User: The target is an LXG domain-containing protein: MKPNTGFYVQKINDIVKETEAIGEKMNPNYEAIRQAIDEDKLADLTPESLQATTAIFEEGTAKYQAMLTEISQLRPPAKVLGIHKKFEKAYENYVAGCEEMIASIQKTVDVPAFDAAEAKQDAATDVISFAIQRMTNLLLGR

The starting design is a 77-residue minibinder: SEEDEKEVEEVEKKVKEAKKELNEVVDEEISKLDINSEKGYFKLIELLLIRVFVAMQLSRALMKHKKRVREREKARQ

Predicted structure:
């Protein structure tokens, strides 16, 4: 399919909306672990609860991987080609952070690894937001 | 603390409501467009970009608020 600004923007909009929906489904499980770490209550996290969280995170991460594939297959308009590549890389880093977070909660919570995974996700989210802002400005001529 | 947790929950609820309203307004405006016309097509692009940009700003504001609350809690310990 040849590049089309309207199609491209529609796909980016759909991808961002789906990304946020995936995160909303995962967020309660993330918050439970974050709270346990911050309040020094890791003993309250049972192996069963960590297994349930792992299943939810694996499902969400698989959906993020599908979104990354869609991003990699898009043909951006020439004026946003550079920022599209930055968006794609940031999204890839976000997925890597999600995978690292899953690895950090097997059997028990590896707090340094959990924190590092979260930091990677946060940094990736900042770059994604910058990329969307820049893309918007370039496409609207601002 | 329980007060901090309730504070975050209130802000998160408001952000979710704002995103829902944004989506509803944008969807309604899009439904009015003649996308076969040049003016309608460019307005569609503008509305989609505004939706993406505003939704991202709301999500970032919520994330930054949660981090400030967590940092405030750690400083009290």
């Amino acid at each position: 399919m040849k590049p089309n600004t309207g199609f491209y923007v529609q796909k980016i909009n759909d991808i961002v909306k789906e990304t946020e929906a995936i995160g909303e489904k995962m967020n309660p499980n993330y918050e439970a672990i974050r709270q346990a770490i911050d309040e020094d209550k890791l003993a309250d996290l049972t192996p069963e609860s960590l297994q349930a969280t792992t299943a939810i995170f694996e499902e969400g991460t698989a959906k993020y991987q599908a979104m990354l594939t869609e991003i990699s297959q898009l043909r951006p308009p020439a004026k946003v080609l550079g920022i599209h590549k930055k968006f794609e890389k940031a999204y890839e880093n976000y997925v890597a952070g999600c995978e690292e977070m899953i690895a950090s909660i097997q059997k028990t919570v590896d707090v340094p690894a959990f924190d590092a995974a979260e930091a990677k996700q946060d940094a990736a989210t900042d770059v994604i937001s910058f990329a969307i802002q820049r893309m918007t400005n370039l496409l609207l001529g601002r | 603390s329980e007060e901090d947790e309730k504070e975050v929950e209130e802000v998160e609820k408001k952000v979710k409501e704002a995103k829902k309203e944004l989506n509803e307004v944008v969807d309604e405006e899009i439904s009015k467009l003649d996308i076969n016309s040049e003016k309608g097509y460019f307005k569609l692009i503008e509305l989609l970009l505004i939706r993406v940009f505003v939704a991202m700003q709301l999500s970032r504001a919520l994330m930054k608020h949660k981090k400030r609350v967590r940092e405030r809690e750690k400083a009290r310990q």

Where does it sit?

Advisor: The binder's second helix lies along a mostly helical site. One stretch offers the target's G6 and hydrophobic V9, V16, I132, L139 and L140; farther along come its charged E20, E31, R34 and D122. All structures and binding outcomes here are computed, not measured.

User: In the binder's first helix, E5 hydrogen-bonds to target Q35 and sits near the like-charged E39. In the second, R60 rests against target S129 and hydrogen-bonds to it. What happens to binding with E5L and R60L?

Advisor: Predicted binding improves, making this variant the running best. L5 has no lasting contact, and L60 only grazes target T125, D126 and S129. Relief of repulsion from target E39 may help, but neither mutation can be credited separately.

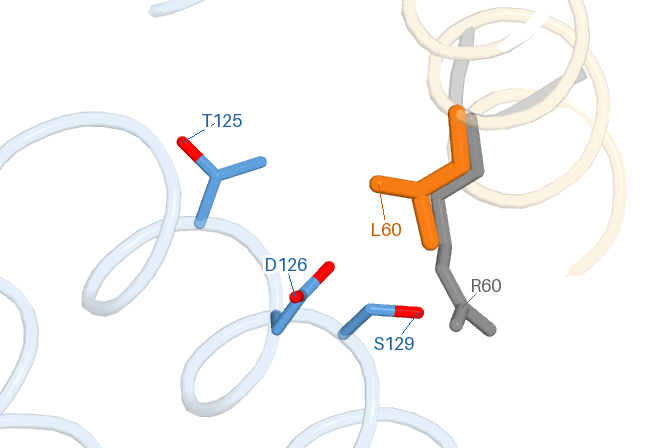
R60L beside target T125, D126 and S129, with the old side chain gray, the new one orange and target residues blue. In every panel, a dashed line is a polar contact in that particular model; a bond that most other predictions lack is treated as absent in the text.

User: Binder K19, in the first helix, forms a salt bridge with target E20, while R70, in the second, leans on target R34. Can you tell me whether K19Q with R70N improves or worsens binding?

Advisor: It greatly worsens predicted binding, so both mutations are dropped. The binder cannot be placed reliably, leaving no new contacts to interpret. Losing the salt bridge is one possible cause.

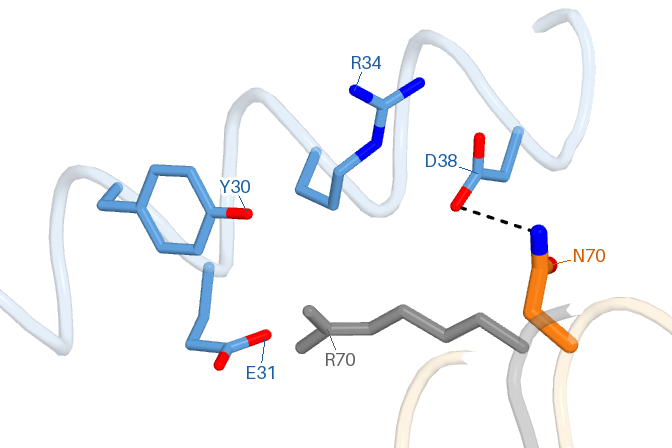
R70N with target Y30, E31, R34 and D38.

User: L44, in the binder's second helix, has no consistent contact with the target. What's the likely effect of L44Y?

Advisor: Likely no real change in predicted binding, so L44 stays. The tyrosine hydrogen-bonds to target Q10, but that bond may merely replace ones both groups could make with water.

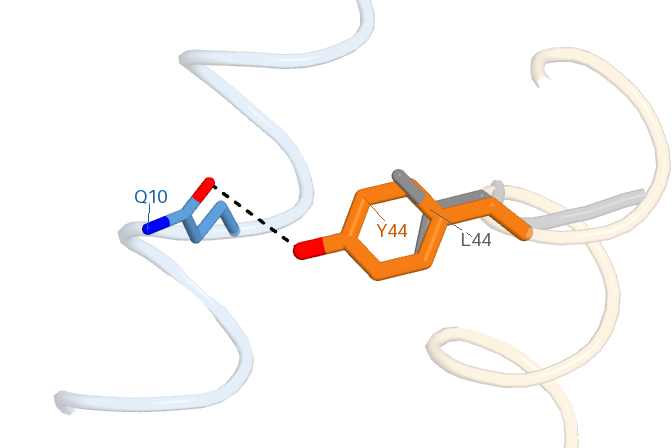
L44Y with target Q10.

User: Binder F53, midway along the second helix, lies against target Q133. Is the F53Q variant worse at binding than the running best?

Advisor: No, it is predicted to be better and becomes the running best. Q53 touches target Q133 and T136, although binder Q57 loses a hydrogen bond to target S129. Glutamine plausibly suits these polar neighbours better than a hydrophobic ring does.

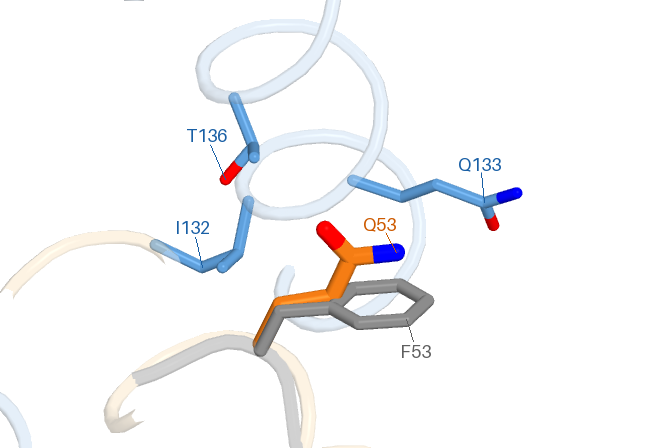
F53Q with target I132, Q133 and T136.

User: Earlier in that helix, binder F42 contacts target M1, and L48 nestles against target V9, Q10 and N13. Does the variant with F42K and L48N outperform the running best?

Advisor: No, it underperforms in the predictions and is set aside. K42 finds no stable partner, and N48 only brushes the leucine's former neighbours. Both mutations give up hydrophobic contact, so either could be responsible.

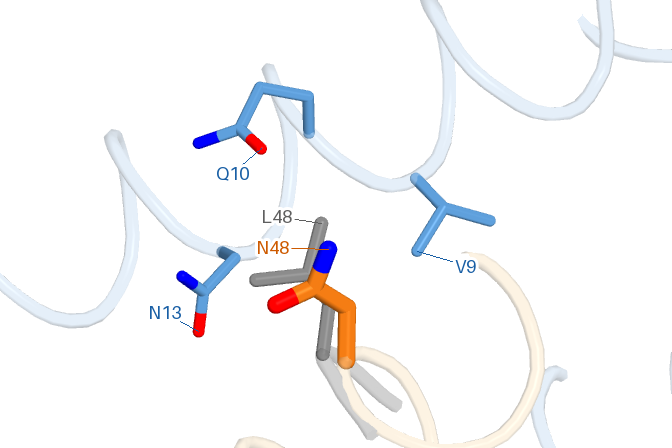
L48N with target V9, Q10 and N13.

User: Binder R51, in the second helix, sits near the target's positive K17. R70 touches the target's similarly charged R34 and forms a salt bridge with its E118. Would a variant with R51S and R70Y be preferred over the running best?

Advisor: No, the running best is expected to bind far better and stays. The variant has no dependable placement, so contacts cannot explain the result. Both variants that replace R70 fare this way, hinting that it matters, though neither isolates it.

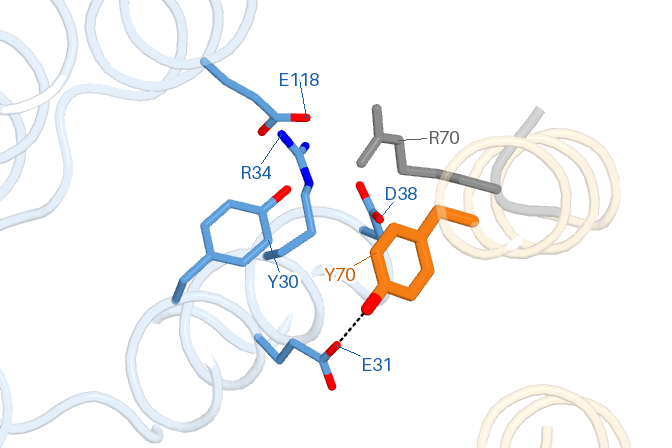
R70Y with target Y30, E31, R34, D38 and E118.

User: Near the start of the second helix, binder Y41 covers target M1 and G6, while L60 touches target D126. What happens to binding with Y41Q and L60F?

Advisor: Modelled binding deteriorates sharply, and neither mutation is kept. Q41 makes no sustained contact. F60 meets target T125, D126 and S129, while binder M63 leaves target D122. Losing the ring over the glycine may be costly, though F60 could also contribute.

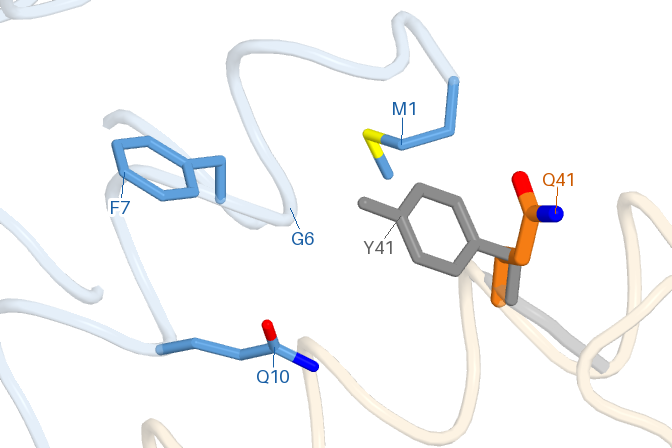
Y41Q with target M1, G6, F7 and Q10.

User: In the middle of that helix, binder V52 touches target N13, V16 and I132. Does V52S improve or worsen binding?

Advisor: It improves predicted binding and joins the running best. S52 hydrogen-bonds to target N13. Elsewhere, binder E46 gains a salt bridge with target R142 and L60 reaches target T125, while S59 loses its hydrogen bond to target E20. A small hydroxyl may satisfy the asparagine's amide in a way valine cannot.

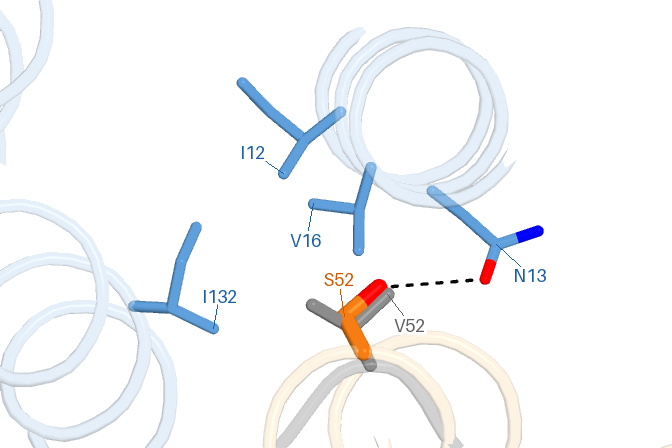
V52S with target I12, N13, V16 and I132.

User: Binder L48 still lies against target V9, Q10 and N13. What's the likely effect of L48T?

Advisor: Likely a large loss in computed binding, so leucine stays. T48 touches target V9 and N13 but not Q10, and binder L60 loses target T125. Threonine is shorter and more polar, and probably fills this space poorly.

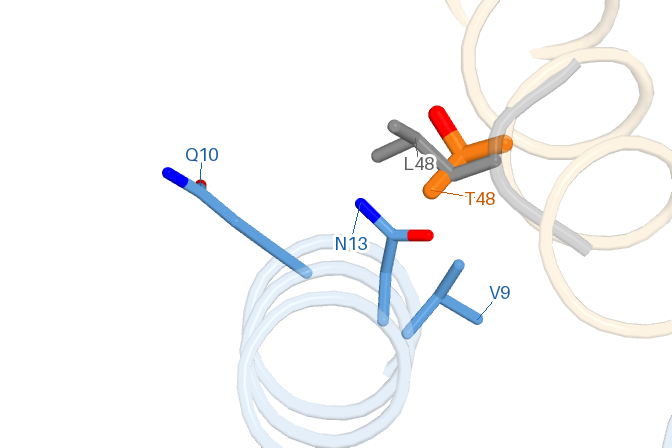
L48T with target V9, Q10 and N13.

User: Next to L48 and its patch, binder L49 contacts target V9, T136, L139 and L140. Is the variant with L48I and L49F worse than the running best?

Advisor: Yes, it is predicted to bind far worse and is discarded. I48 misses target Q10, while F49 gains target I12 and M135 but loses L140. Among other shifts, binder K19 trades target E20 for E24. Both replacements are hydrophobic, which suggests that shape matters here.

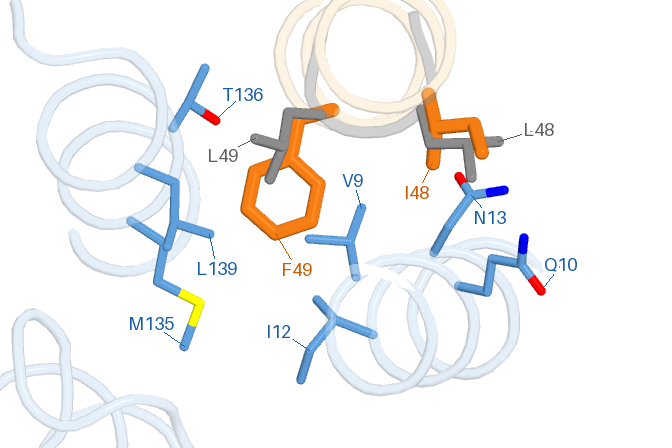
L48I and L49F with target V9, Q10, I12, N13, M135, T136 and L139.

User: Farther along the helix, binder A55 grazes target E20, and M56 sits among target V16, I128, S129 and I132. Does the variant with A55S and M56Y outperform the running best?

Advisor: Yes, it is predicted to outperform it, and both mutations carry forward. S55 hydrogen-bonds to target E20, and Y56 keeps the methionine's neighbours. Binder K19, F42 and Q57 gain contacts with target E24, L140 and Q133 respectively, while binder L60 and M63 lose some packing. The new hydrogen bond, a ring filling the patch more fully, or both could account for the gain.

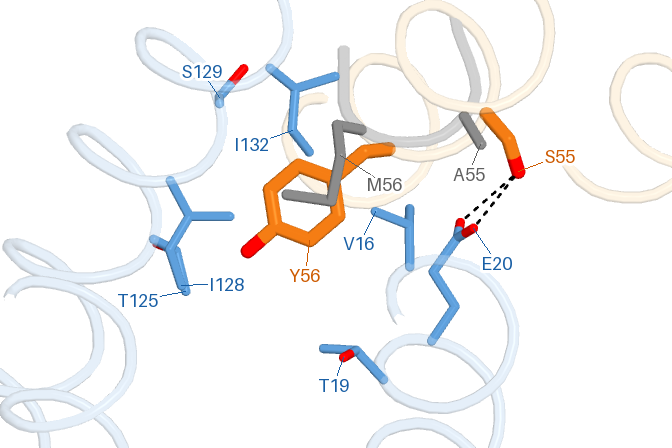
A55S and M56Y with target V16, E20, I128, S129 and I132.

User: Binder Y56 now occupies that patch of target V16, I128, S129 and I132. Would the Y56F variant be preferred?

Advisor: No, they are expected to bind about equally, and Y56 stays. F56 keeps those contacts and adds target E20, while binder L60 and K67 shed some of theirs. The tyrosine's hydroxyl appears dispensable here.

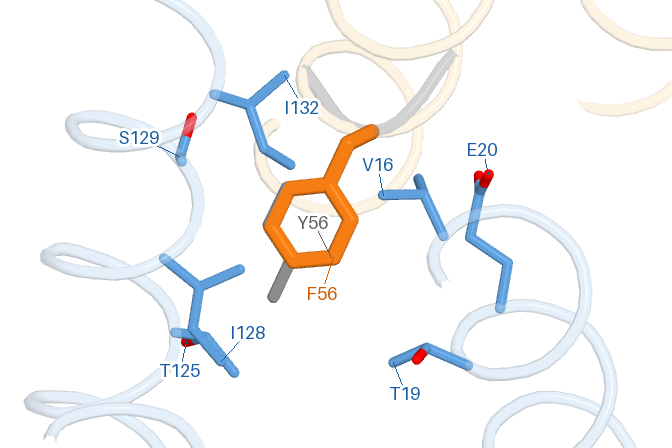
Y56F with target V16, E20, I128, S129 and I132.

User: Binder Y41 now rests on target G6 and hydrogen-bonds to the backbone of target P3 and G6. What happens to binding with Y41T?

Advisor: Predicted binding deteriorates greatly, so Y41 remains. T41 touches target T5 and G6, but the binder shifts. Its F42, I45 and L48 lose contacts, and its E12 approaches the target's like-charged E31. The tyrosine's reach and backbone bonds may hold this end in position.

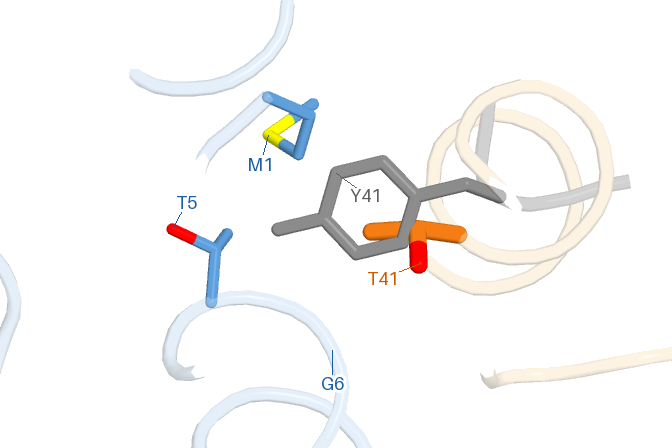
Y41T with target M1, T5 and G6, the old binder overlaid on the new pose.

User: Binder K19 forms salt bridges with target E20 and E24, as does K66, late in the second helix, with target E31. Does K19Y with K66H improve or worsen binding?

Advisor: It worsens modelled binding by a wide margin, so both lysines stay. Y19 lies against target E20 and H66 hydrogen-bonds to target E31. Binder K16 picks up target E24, but binder Y41, S52 and Q53 lose contacts. These glutamates probably favor positive partners, though the mutations' effects cannot be separated.

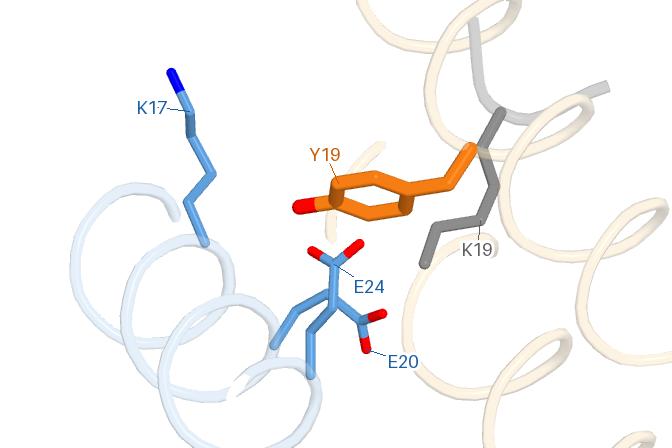
K19Y with target K17, E20 and E24.

User: Binder L49 still meets target V9, T136, L139 and L140. What's the likely effect of L49F alone?

Advisor: A large predicted loss, so L49 is retained. The ring gains target M135 but gives up L140, and binder Q53, Q57 and L60 lose contacts. Its bulk may disturb how the helix sits, which could also explain the result when it is paired with L48I.

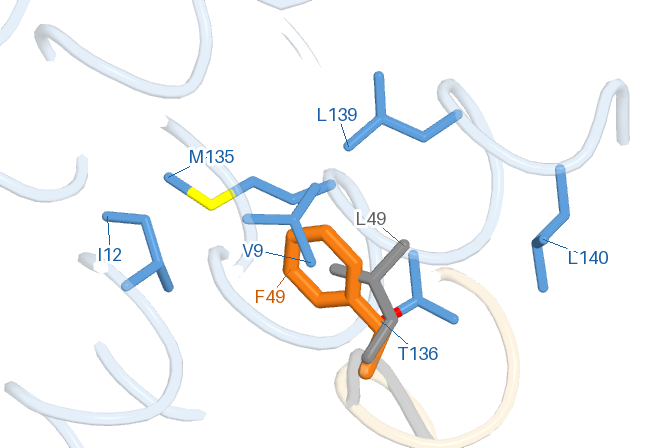
L49F with target V9, I12, M135, T136, L139 and L140.

User: Binder Y41 has its ring on target G6 and its hydrogen bonds to the target backbone. Is the Y41M variant worse than the running best?

Advisor: Yes, it is predicted to bind worse and is not kept. M41 only skims target G6, without the backbone bonds. A flexible hydrophobic chain apparently cannot replace a flat ring tipped with a hydroxyl.

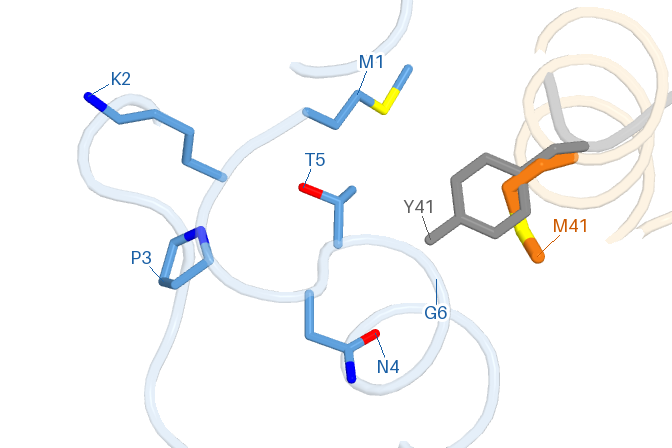
Y41M with target M1, K2, P3, N4, T5 and G6.

User: Which design is best overall?

Advisor: The variant carrying E5L, V52S, F53Q, A55S, M56Y and R60L: SEEDLKEVEEVEKKVKEAKKELNEVVDEEISKLDINSEKGYFKLIELLLIRSQVSYQLSLALMKHKKRVREREKARQ

It is predicted to bind far better than the start, and its interface is modelled with confidence.

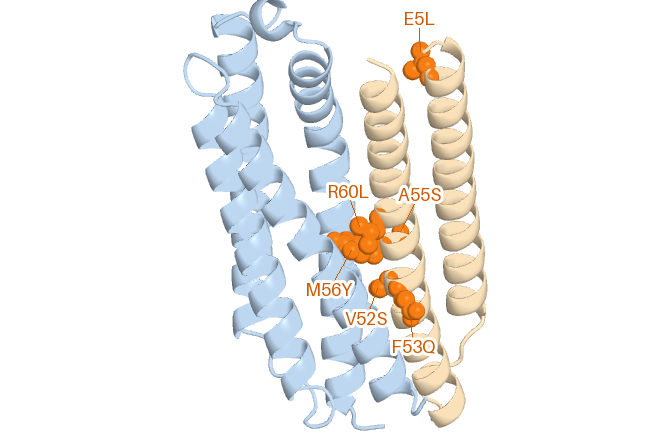
The whole final complex, with the target pale blue, the binder pale orange and side chains that differ from the start as orange spheres.

User: What does this target want from a binder?

Advisor: The predictions favor a helix anchored by Y41 at the target's P3 and G6, with leucines at 48 and 49 around target V9. In the middle, they favor small polar S52 facing target N13 and polar Q53 beside target Q133 and T136. Binder S55, facing target E20, does well together with an aromatic residue at 56, either tyrosine or phenylalanine, against target V16, I128 and I132.

They also favor keeping binder K19, K66 and R70 positive near the target's acidic residues, although that evidence comes from paired mutations, as does the support for L5 and L60. They argue against replacing binder Y41, putting a short polar residue at 48 or enlarging 49 to phenylalanine. An extra hydrogen bond, as at binder position 44, need not bring any predicted gain.